# Reading a binder against the YokE-like PH domain-containing protein

The target is the YokE-like PH domain-containing protein from Bacteria, and the sequence shown may be one domain of it.

Target sequence: MKLTEKKKEEWEKLLRDTALIGPIDTIQEHTQGDLWEFGSQTRGNYFFSTEKFVFVGGLGGLTNFSVPYKNIKELKLCNIGGLIPIIPTGIKVTYTDENGKSVKKKCSVMKRKDWLAYLQEKSGIS

Starting binder: SREAIEEIFEDTFQFFQELLAERDRAIARRAREGRAGGPLDEDEIQVEVFAPIYFRDLIELARLLA

The two are predicted to dock like this:
Amino acid sequence: MKLTEKKKEEWEKLLRDTALIGPIDTIQEHTQGDLWEFGSQTRGNYFFSTEKFVFVGGLGGLTNFSVPYKNIKELKLCNIGGLIPIIPTGIKVTYTDENGKSVKKKCSVMKRKDWLAYLQEKSGIS
Amino acid sequence: SREAIEEIFEDTFQFFQELLAERDRAIARRAREGRAGGPLDEDEIQVEVFAPIYFRDLIELARLLA
Repeated sequence: MKLTEKKKEEWEKLLRDTALIGPIDTIQEHTQGDLWEFGSQTRGNYFFSTEKFVFVGGLGGLTNFSVPYKNIKELKLCNIGGLIPIIPTGIKVTYTDENGKSVKKKCSVMKRKDWLAYLQEKSGIS
Repeated sequence: SREAIEEIFEDTFQFFQELLAERDRAIARRAREGRAGGPLDEDEIQVEVFAPIYFRDLIELARLLA
């Protein structure tokens, strides 16, 4: 889904003001989707800036992450769901956070194979 | 605020319309490929996963605006 120029500028201001992207970084792509964490599902927005992969969702945008593409270590398709994950809409993104810890995010999006390929290109991983 | 809820509704509705368009394309593709009545593929499953979620959200947002 494409953002209007006005909405793009509004989102860029929010992301910069909250330090989710750098002060001169720009949004290149956007999609809506869910973040799956510990049996919870949070609706939100995924942003693909020049330098970072970003999620903002939940009440007041309080569920969020941002990760430089260079810190992404593994990308793969995954299923989502409860005890028996059978819903094939996920991308598992594995990255190293600022403290050196390995973090995994399960991102549920439409057209996940296209977004997987996009992330692989930006991060240099296959 | 009511204005913020209206913006969220509009964004959600636009995405829902795109989901329904994708569903229509998937139905047409399935018929062209002779797969009517067979198992859904991943592209078809994704629509069935996301469409009810967005529909529920639209109902809730509409109630807030009433």

Everything said here about structure or binding comes from computer-predicted complexes, not from laboratory measurement.

## Q46E

Take the starting binder as the reference, and look at Gln46 on its second helix. Its side chain packs against the target's Met110 and hydrogen-bonds to the backbone of the target's Lys111. What's the likely effect of Q46E, which trades a neutral amide for a negative charge of almost the same size?

Likely a loss in binding, and the predicted loss is large, so the reference stays. The mutant's complex is not predicted with confidence, so its new contacts can't be read. A plausible reason is that a charged group suits the spot beside Met110 less well than a neutral one. Positive target residues nearby don't appear to make up for it.

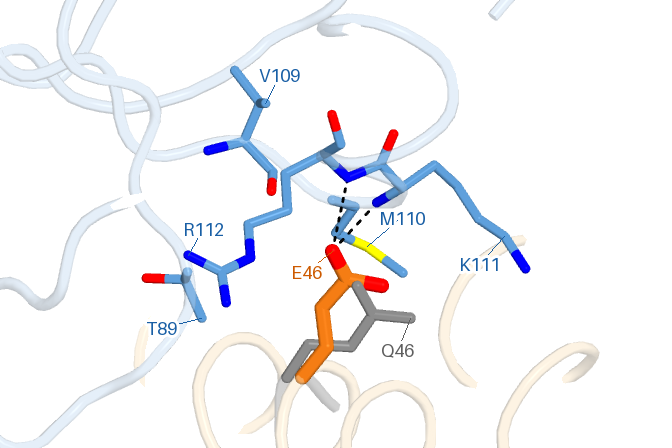
Binder swap Q46E near target residues Thr89, Val109, Met110, Lys111 and Arg112, with the old side chain gray, the new one orange and the target blue. Dashes in these pictures mark polar contacts in a single prediction; the text counts only contacts that most of the models share.

## D11E

Now move to the first helix, where the binder's Asp11 forms a salt bridge with the target's Lys7. D11E keeps the negative charge and lengthens the side chain by one carbon. Can we order it without worrying about losing binding?

No, binding is predicted to drop, plainly though not drastically, and the reference keeps Asp11. Yet Glu11 still forms the salt bridge with Lys7 in the model. The contacts therefore don't explain the loss. At most, we can infer that the shorter acid fits this spot better.

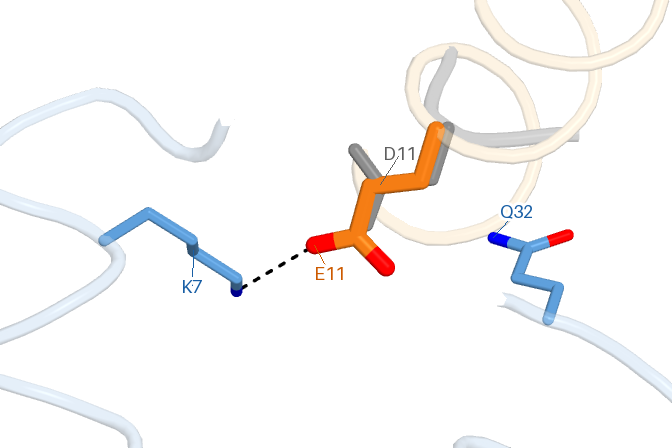
Binder swap D11E near target residues Lys7 and Gln32.

## Q14E

One turn further along the first helix sits Gln14, packed against the target's Met1. Q14E puts a negative charge there with hardly any change in size. Should it be considered a gain-of-binding variant?

No, it is predicted to lose binding, and by a wide margin. The reference is unchanged. The model gives no trustworthy placement for the mutant, so we can't say what Glu14 touches. The likely problem is the charge itself, since methionine is nonpolar and offers it no partner.

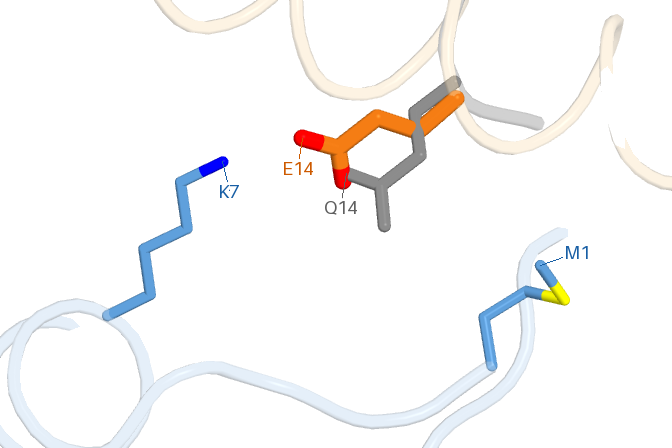
Binder swap Q14E near target residues Met1 and Lys7.

## F15T

Next door, the binder's Phe15 lays its aromatic ring against the target's Met1 and Gln32. F15T replaces that ring with a small side chain carrying a hydroxyl. Should it go into the affinity-maturation round?

No; it seems to undermine binding, with a large predicted loss, and Phe15 stays in the reference. The predicted complex is too uncertain to yield new contacts. The simplest inference is lost bulk: threonine has far less nonpolar surface to set against the target.

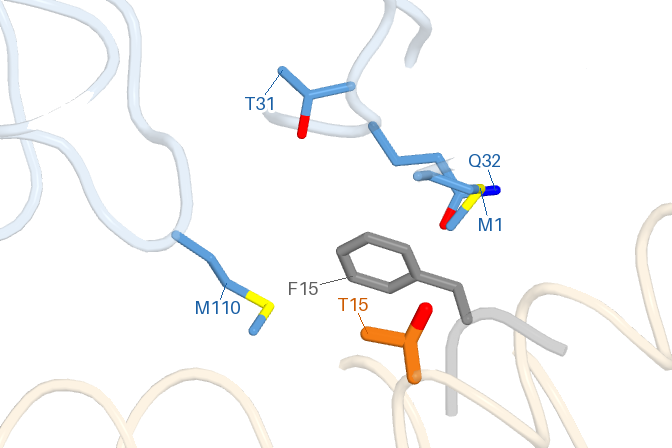
Binder swap F15T near target residues Met1, Thr31, Gln32 and Met110.

## Y54E

Back on the second helix, Tyr54 does two jobs. It hydrogen-bonds to the target's Gln32, and it packs against both Gln32 and the target's Arg43. Y54E removes the ring but offers a negative charge near that arginine. What is the expected affinity change?

A decrease, and a large one by prediction, so the reference keeps its tyrosine. No reliable pose comes out for the mutant, and we can't tell whether Glu54 ever meets Arg43. Losing the broad aromatic surface probably costs more than an added charge could return.

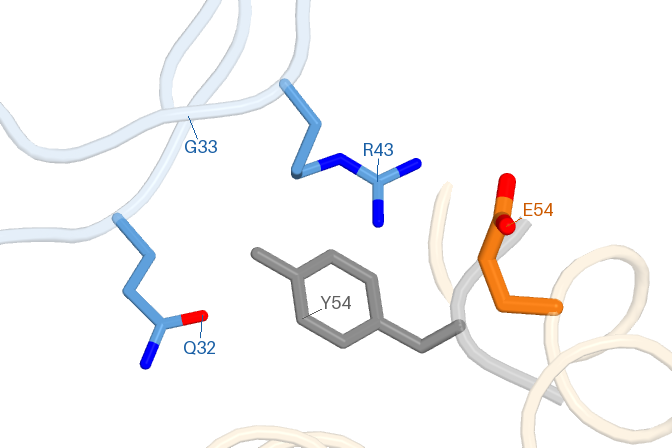
Binder swap Y54E near target residues Gln32, Gly33 and Arg43, with the mutant laid onto the earlier design's pose.

## F15W

Return to Phe15, still resting on the target's Met1 and Gln32. F15W keeps an aromatic side chain and makes it larger. If we make this swap, do we lose affinity?

Yes, affinity is predicted to fall, and steeply. The reference stands. Here too the modelled complex is not confident enough to show where the new side chain goes. Since tryptophan is aromatic and bulky, lack of either can't be the trouble; the likelier one is that it is too big for the space phenylalanine fills.

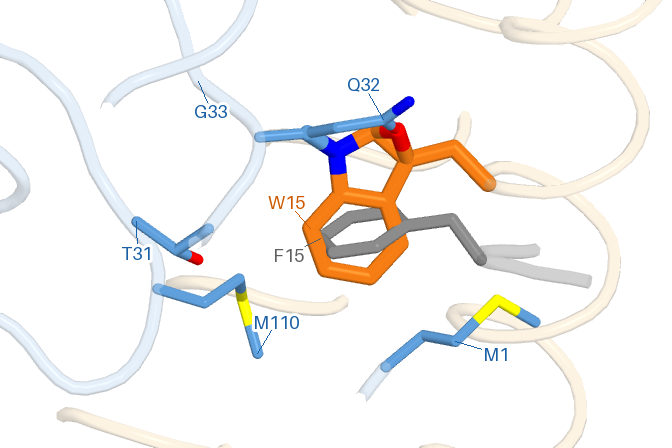
Binder swap F15W near target residues Met1, Thr31, Gln32, Gly33 and Met110.

## F50G

The second helix has its own phenylalanine. The binder's Phe50 packs against four target residues: Thr89, Ser108, Val109 and Met110. What's the likely effect of F50G, which leaves no side chain beyond a hydrogen?

Likely a loss in binding, again a large one in the predictions, and the reference holds on to Phe50. The mutant has no dependable predicted pose. The inference is straightforward: glycine can't replace the nonpolar surface that the ring brings to all four neighbors.

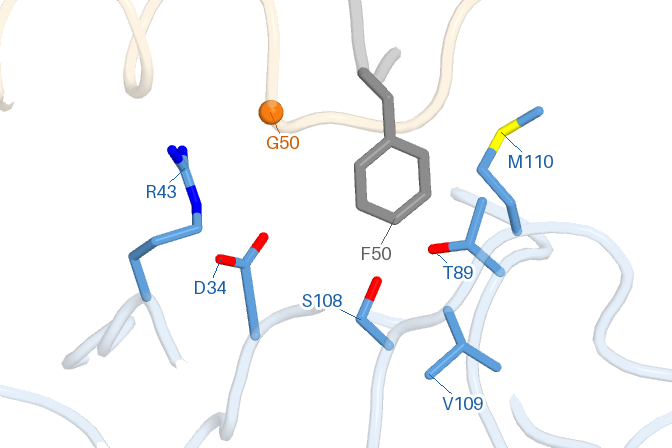
Binder swap F50G near target residues Asp34, Arg43, Thr89, Ser108, Val109 and Met110, with the mutant laid onto the earlier design's pose.

## I53E

Beside Tyr54 on the second helix, the binder's Ile53 makes only glancing contact with the target's Asp34, Gln41 and Arg43. I53E brings a longer, negatively charged side chain to the same neighborhood. Can we order it without worrying about losing binding?

Yes, binding is predicted to hold steady. With no clear improvement, though, the swap isn't carried forward. Glu53 does gain a salt bridge with Arg43 and a hydrogen bond to Gln41, but it also sits close to Asp34, which has the same charge. Elsewhere, the binder's Gln46 begins to pack on the target's Thr89, while Val49 and Phe50 stop doing so and Phe15 loses Met1. Perhaps these gains and losses roughly cancel.

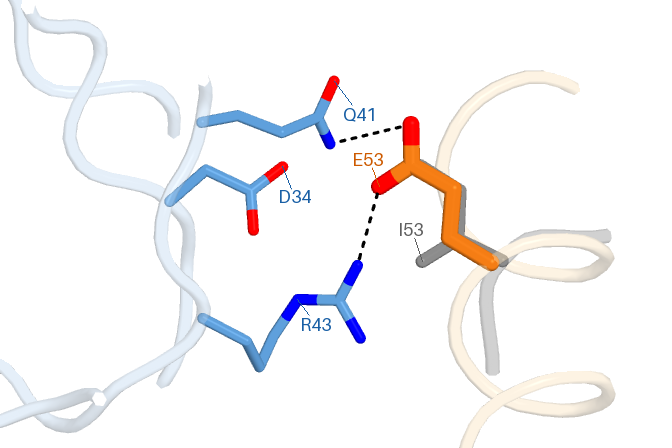
Binder swap I53E near target residues Asp34, Gln41 and Arg43.

## F15M

Phe15 comes up once more, with the same contacts to the target's Met1 and Gln32. F15M keeps a sizable nonpolar side chain but gives up the ring. Should it be considered a gain-of-binding variant?

No, it is predicted to lose binding, and heavily. Phenylalanine remains in the reference. The model can't settle on a pose for this mutant either. Being nonpolar is evidently not enough in these predictions, which suggests that the flat, aromatic shape matters too.

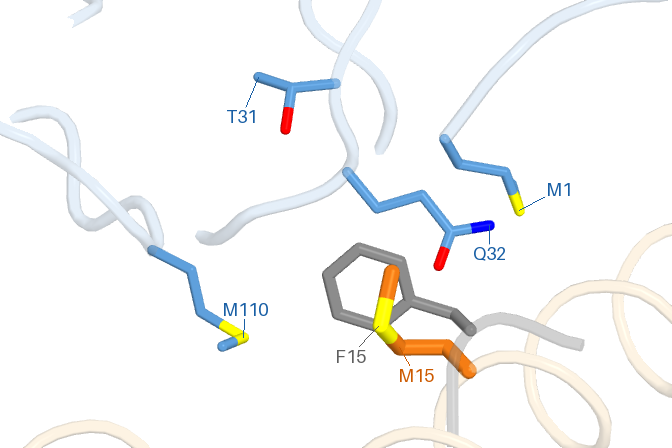
Binder swap F15M near target residues Met1, Thr31, Gln32 and Met110.

## E42D

At the start of the second helix, the binder's Glu42 forms a salt bridge with the target's Arg112. E42D preserves the charge and shortens the side chain by one carbon. Should it go into the affinity-maturation round?

No; it seems to undermine binding, and the predicted drop is large. Glu42 stays. With no confident complex, the fate of the salt bridge is unknown. The likely reason is reach: aspartate carries the same charge on a shorter arm.

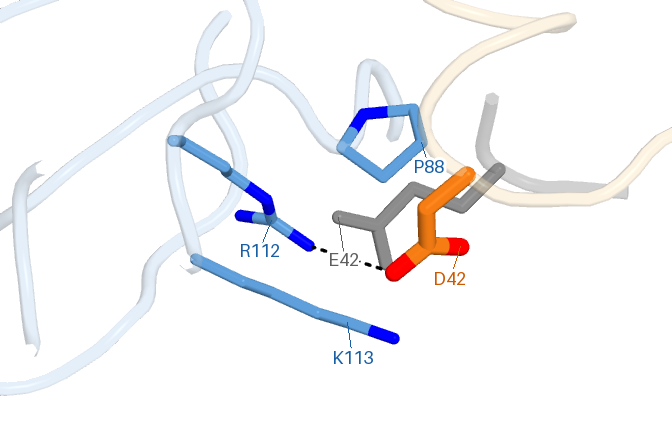
Binder swap E42D near target residues Pro88, Arg112 and Lys113.

## E18F

On the first helix, the binder's Glu18 packs against the target's Met1. E18F exchanges this charged side chain for a nonpolar ring, in a region where the target shows methionines. What is the expected affinity change?

A decrease, plain rather than large in the predictions, so the reference is kept. Phe18 now packs on the target's Met110 instead of Met1. The binder's Gln46 also gains a hydrogen bond to the backbone of Pro88 and packs on Thr89. Those additions would suggest a better binder, so the contacts don't explain the result.

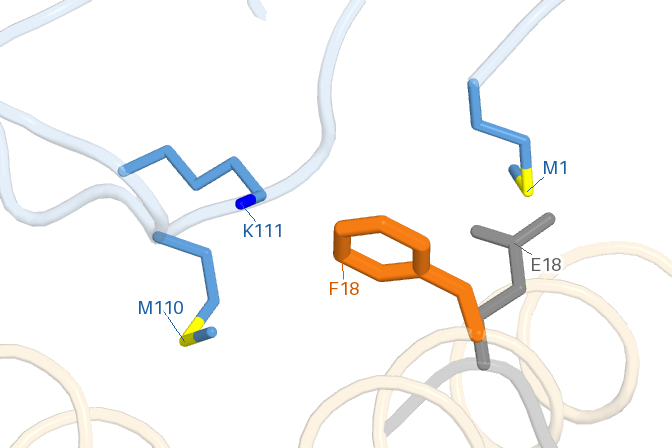
Binder swap E18F near target residues Met1, Met110 and Lys111.

## L19V

The neighboring Leu19, also on the first helix, packs against the target's Met110. L19V stays nonpolar but trims the side chain by one carbon. If we make this swap, do we lose affinity?

No, we are predicted to gain it, by a clear step. This mutant becomes the new reference, and Val19 is carried forward. Val19 packs on Met110 just as leucine did, so the contacts alone don't account for the gain. A slightly smaller side chain may simply fit better here.

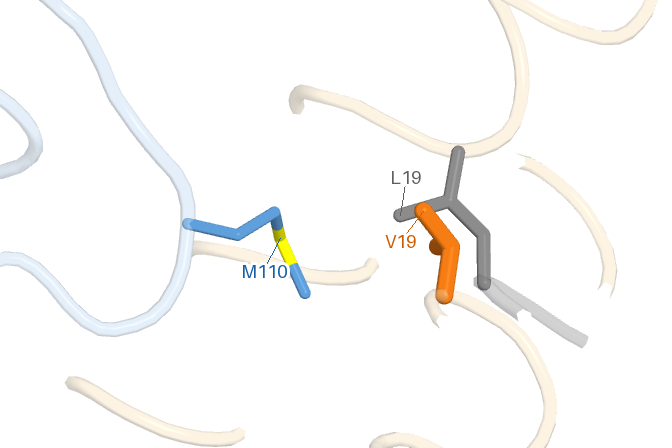
Binder swap L19V near target residue Met110.

## Q46E, with Val19 in place

The reference has changed, so an earlier question can be asked afresh. Gln46 still packs on the target's Met110 and hydrogen-bonds to the backbone of Lys111. What's the likely effect of Q46E now?

Likely a loss in binding, as large in kind as before, and the reference keeps Gln46. Once more the mutant lacks a confident predicted pose. Val19 evidently doesn't make the charge acceptable, which fits the inference that this position favors a neutral side chain.

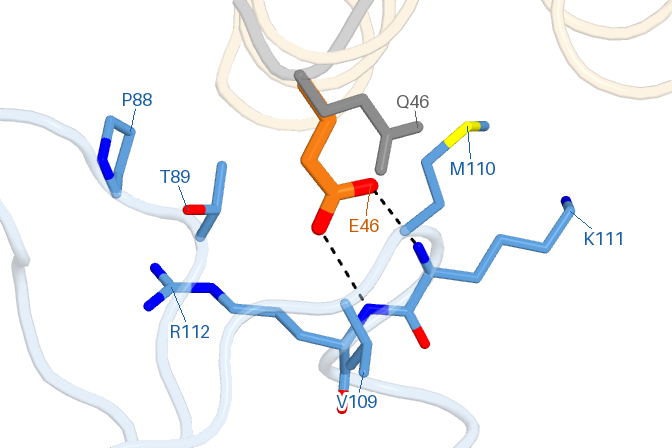
Binder swap Q46E near target residues Pro88, Thr89, Val109, Met110, Lys111 and Arg112.

## T12R

On the first helix, the binder's Thr12 has only a slight contact with the target's Gln32. T12R introduces a long, positively charged side chain, with the target's positive Arg43 in the area. Can we order it without worrying about losing binding?

Yes, binding is predicted to improve, again by a clear step. This mutant becomes the reference, carrying both Arg12 and Val19. Arg12 packs along Arg43 despite the like charges, while the binder's Ile53 gives up its own packing there. The added contact from a longer side chain probably outweighs the repulsion.

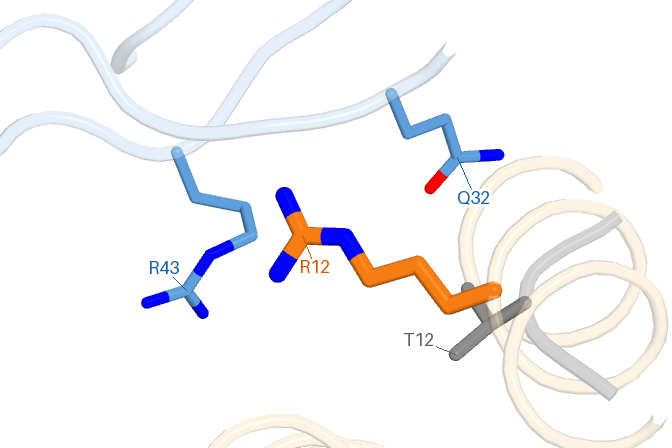
Binder swap T12R near target residues Gln32 and Arg43.

## D24R

Toward the end of the first helix, the binder's Asp24 has no steady contact with the target. D24R reverses its charge. Should it be considered a gain-of-binding variant?

No, it is predicted to lose binding, plainly but not drastically, and Asp24 stays in the reference. Arg24 makes no steady contact either. Elsewhere, the binder's Asp57 gains packing on the target's Arg43, while Phe50 loses the target's Ser108. These small shifts don't settle the cause.

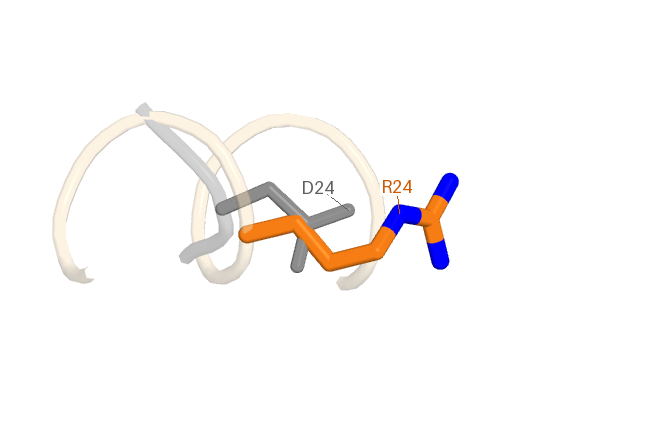
Binder swap D24R, with no target residue close enough to be drawn.

## E42D, with Arg12 and Val19 in place

In the current reference, Glu42 forms salt bridges with two target residues, Arg112 and Lys113. Should E42D go into the affinity-maturation round on this background?

No; it seems to undermine binding, with another large predicted loss, and Glu42 is retained. This time some contacts can be read. Asp42 keeps Arg112 but loses Lys113, the binder shifts on the target, and the binder's Glu22 loses its salt bridge with Lys111. That agrees with the idea that the shorter acid reaches less well.

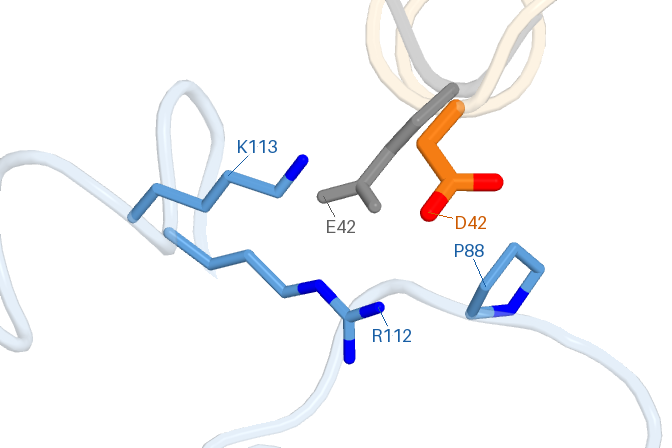
Binder swap E42D near target residues Pro88, Arg112 and Lys113.

## The best design

The best design overall is the reference we now hold: the starting binder with T12R and L19V. Together, the two swaps give a large predicted improvement over the start.

Final binder: SREAIEEIFEDRFQFFQEVLAERDRAIARRAREGRAGGPLDEDEIQVEVFAPIYFRDLIELARLLA

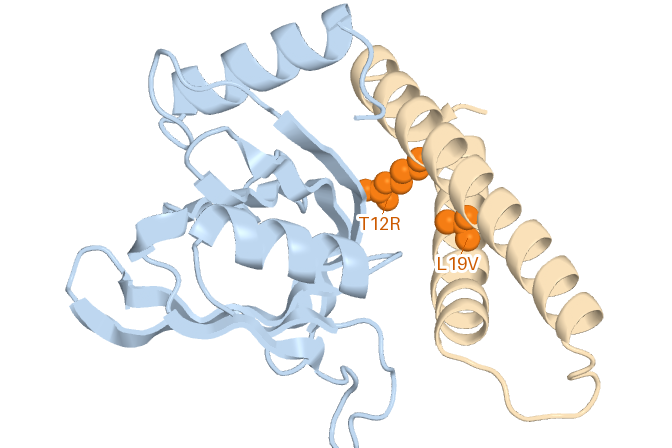
The whole final complex, with the target pale blue, the binder pale orange and the side chains that differ from the start shown as orange spheres.

## What this target wants from a binder

The predictions favor a two-helix face built around well-fitted aromatics. Position 15 wants phenylalanine itself: smaller, larger and non-aromatic replacements all fare much worse. Phe50 and Tyr54 also appear essential, though each is tested with only one replacement.

Around that core, position 46 favors a neutral glutamine beside the target's Met110 and Lys111. Position 42 favors glutamate, long enough to serve Arg112 and Lys113, while position 11 favors the shorter aspartate facing Lys7. Valine does better than leucine at 19, and arginine better than threonine at 12, where it can lie along Arg43. Position 53 seems tolerant, at least of glutamate.

What should be avoided? The predictions disfavor a negative charge at 14 or 46, phenylalanine at 18 and arginine at 24, the last two for reasons the contacts leave open. Nor should matching charge be trusted alone: at 11 and 42, an acid of the wrong length keeps its charge and still loses predicted binding.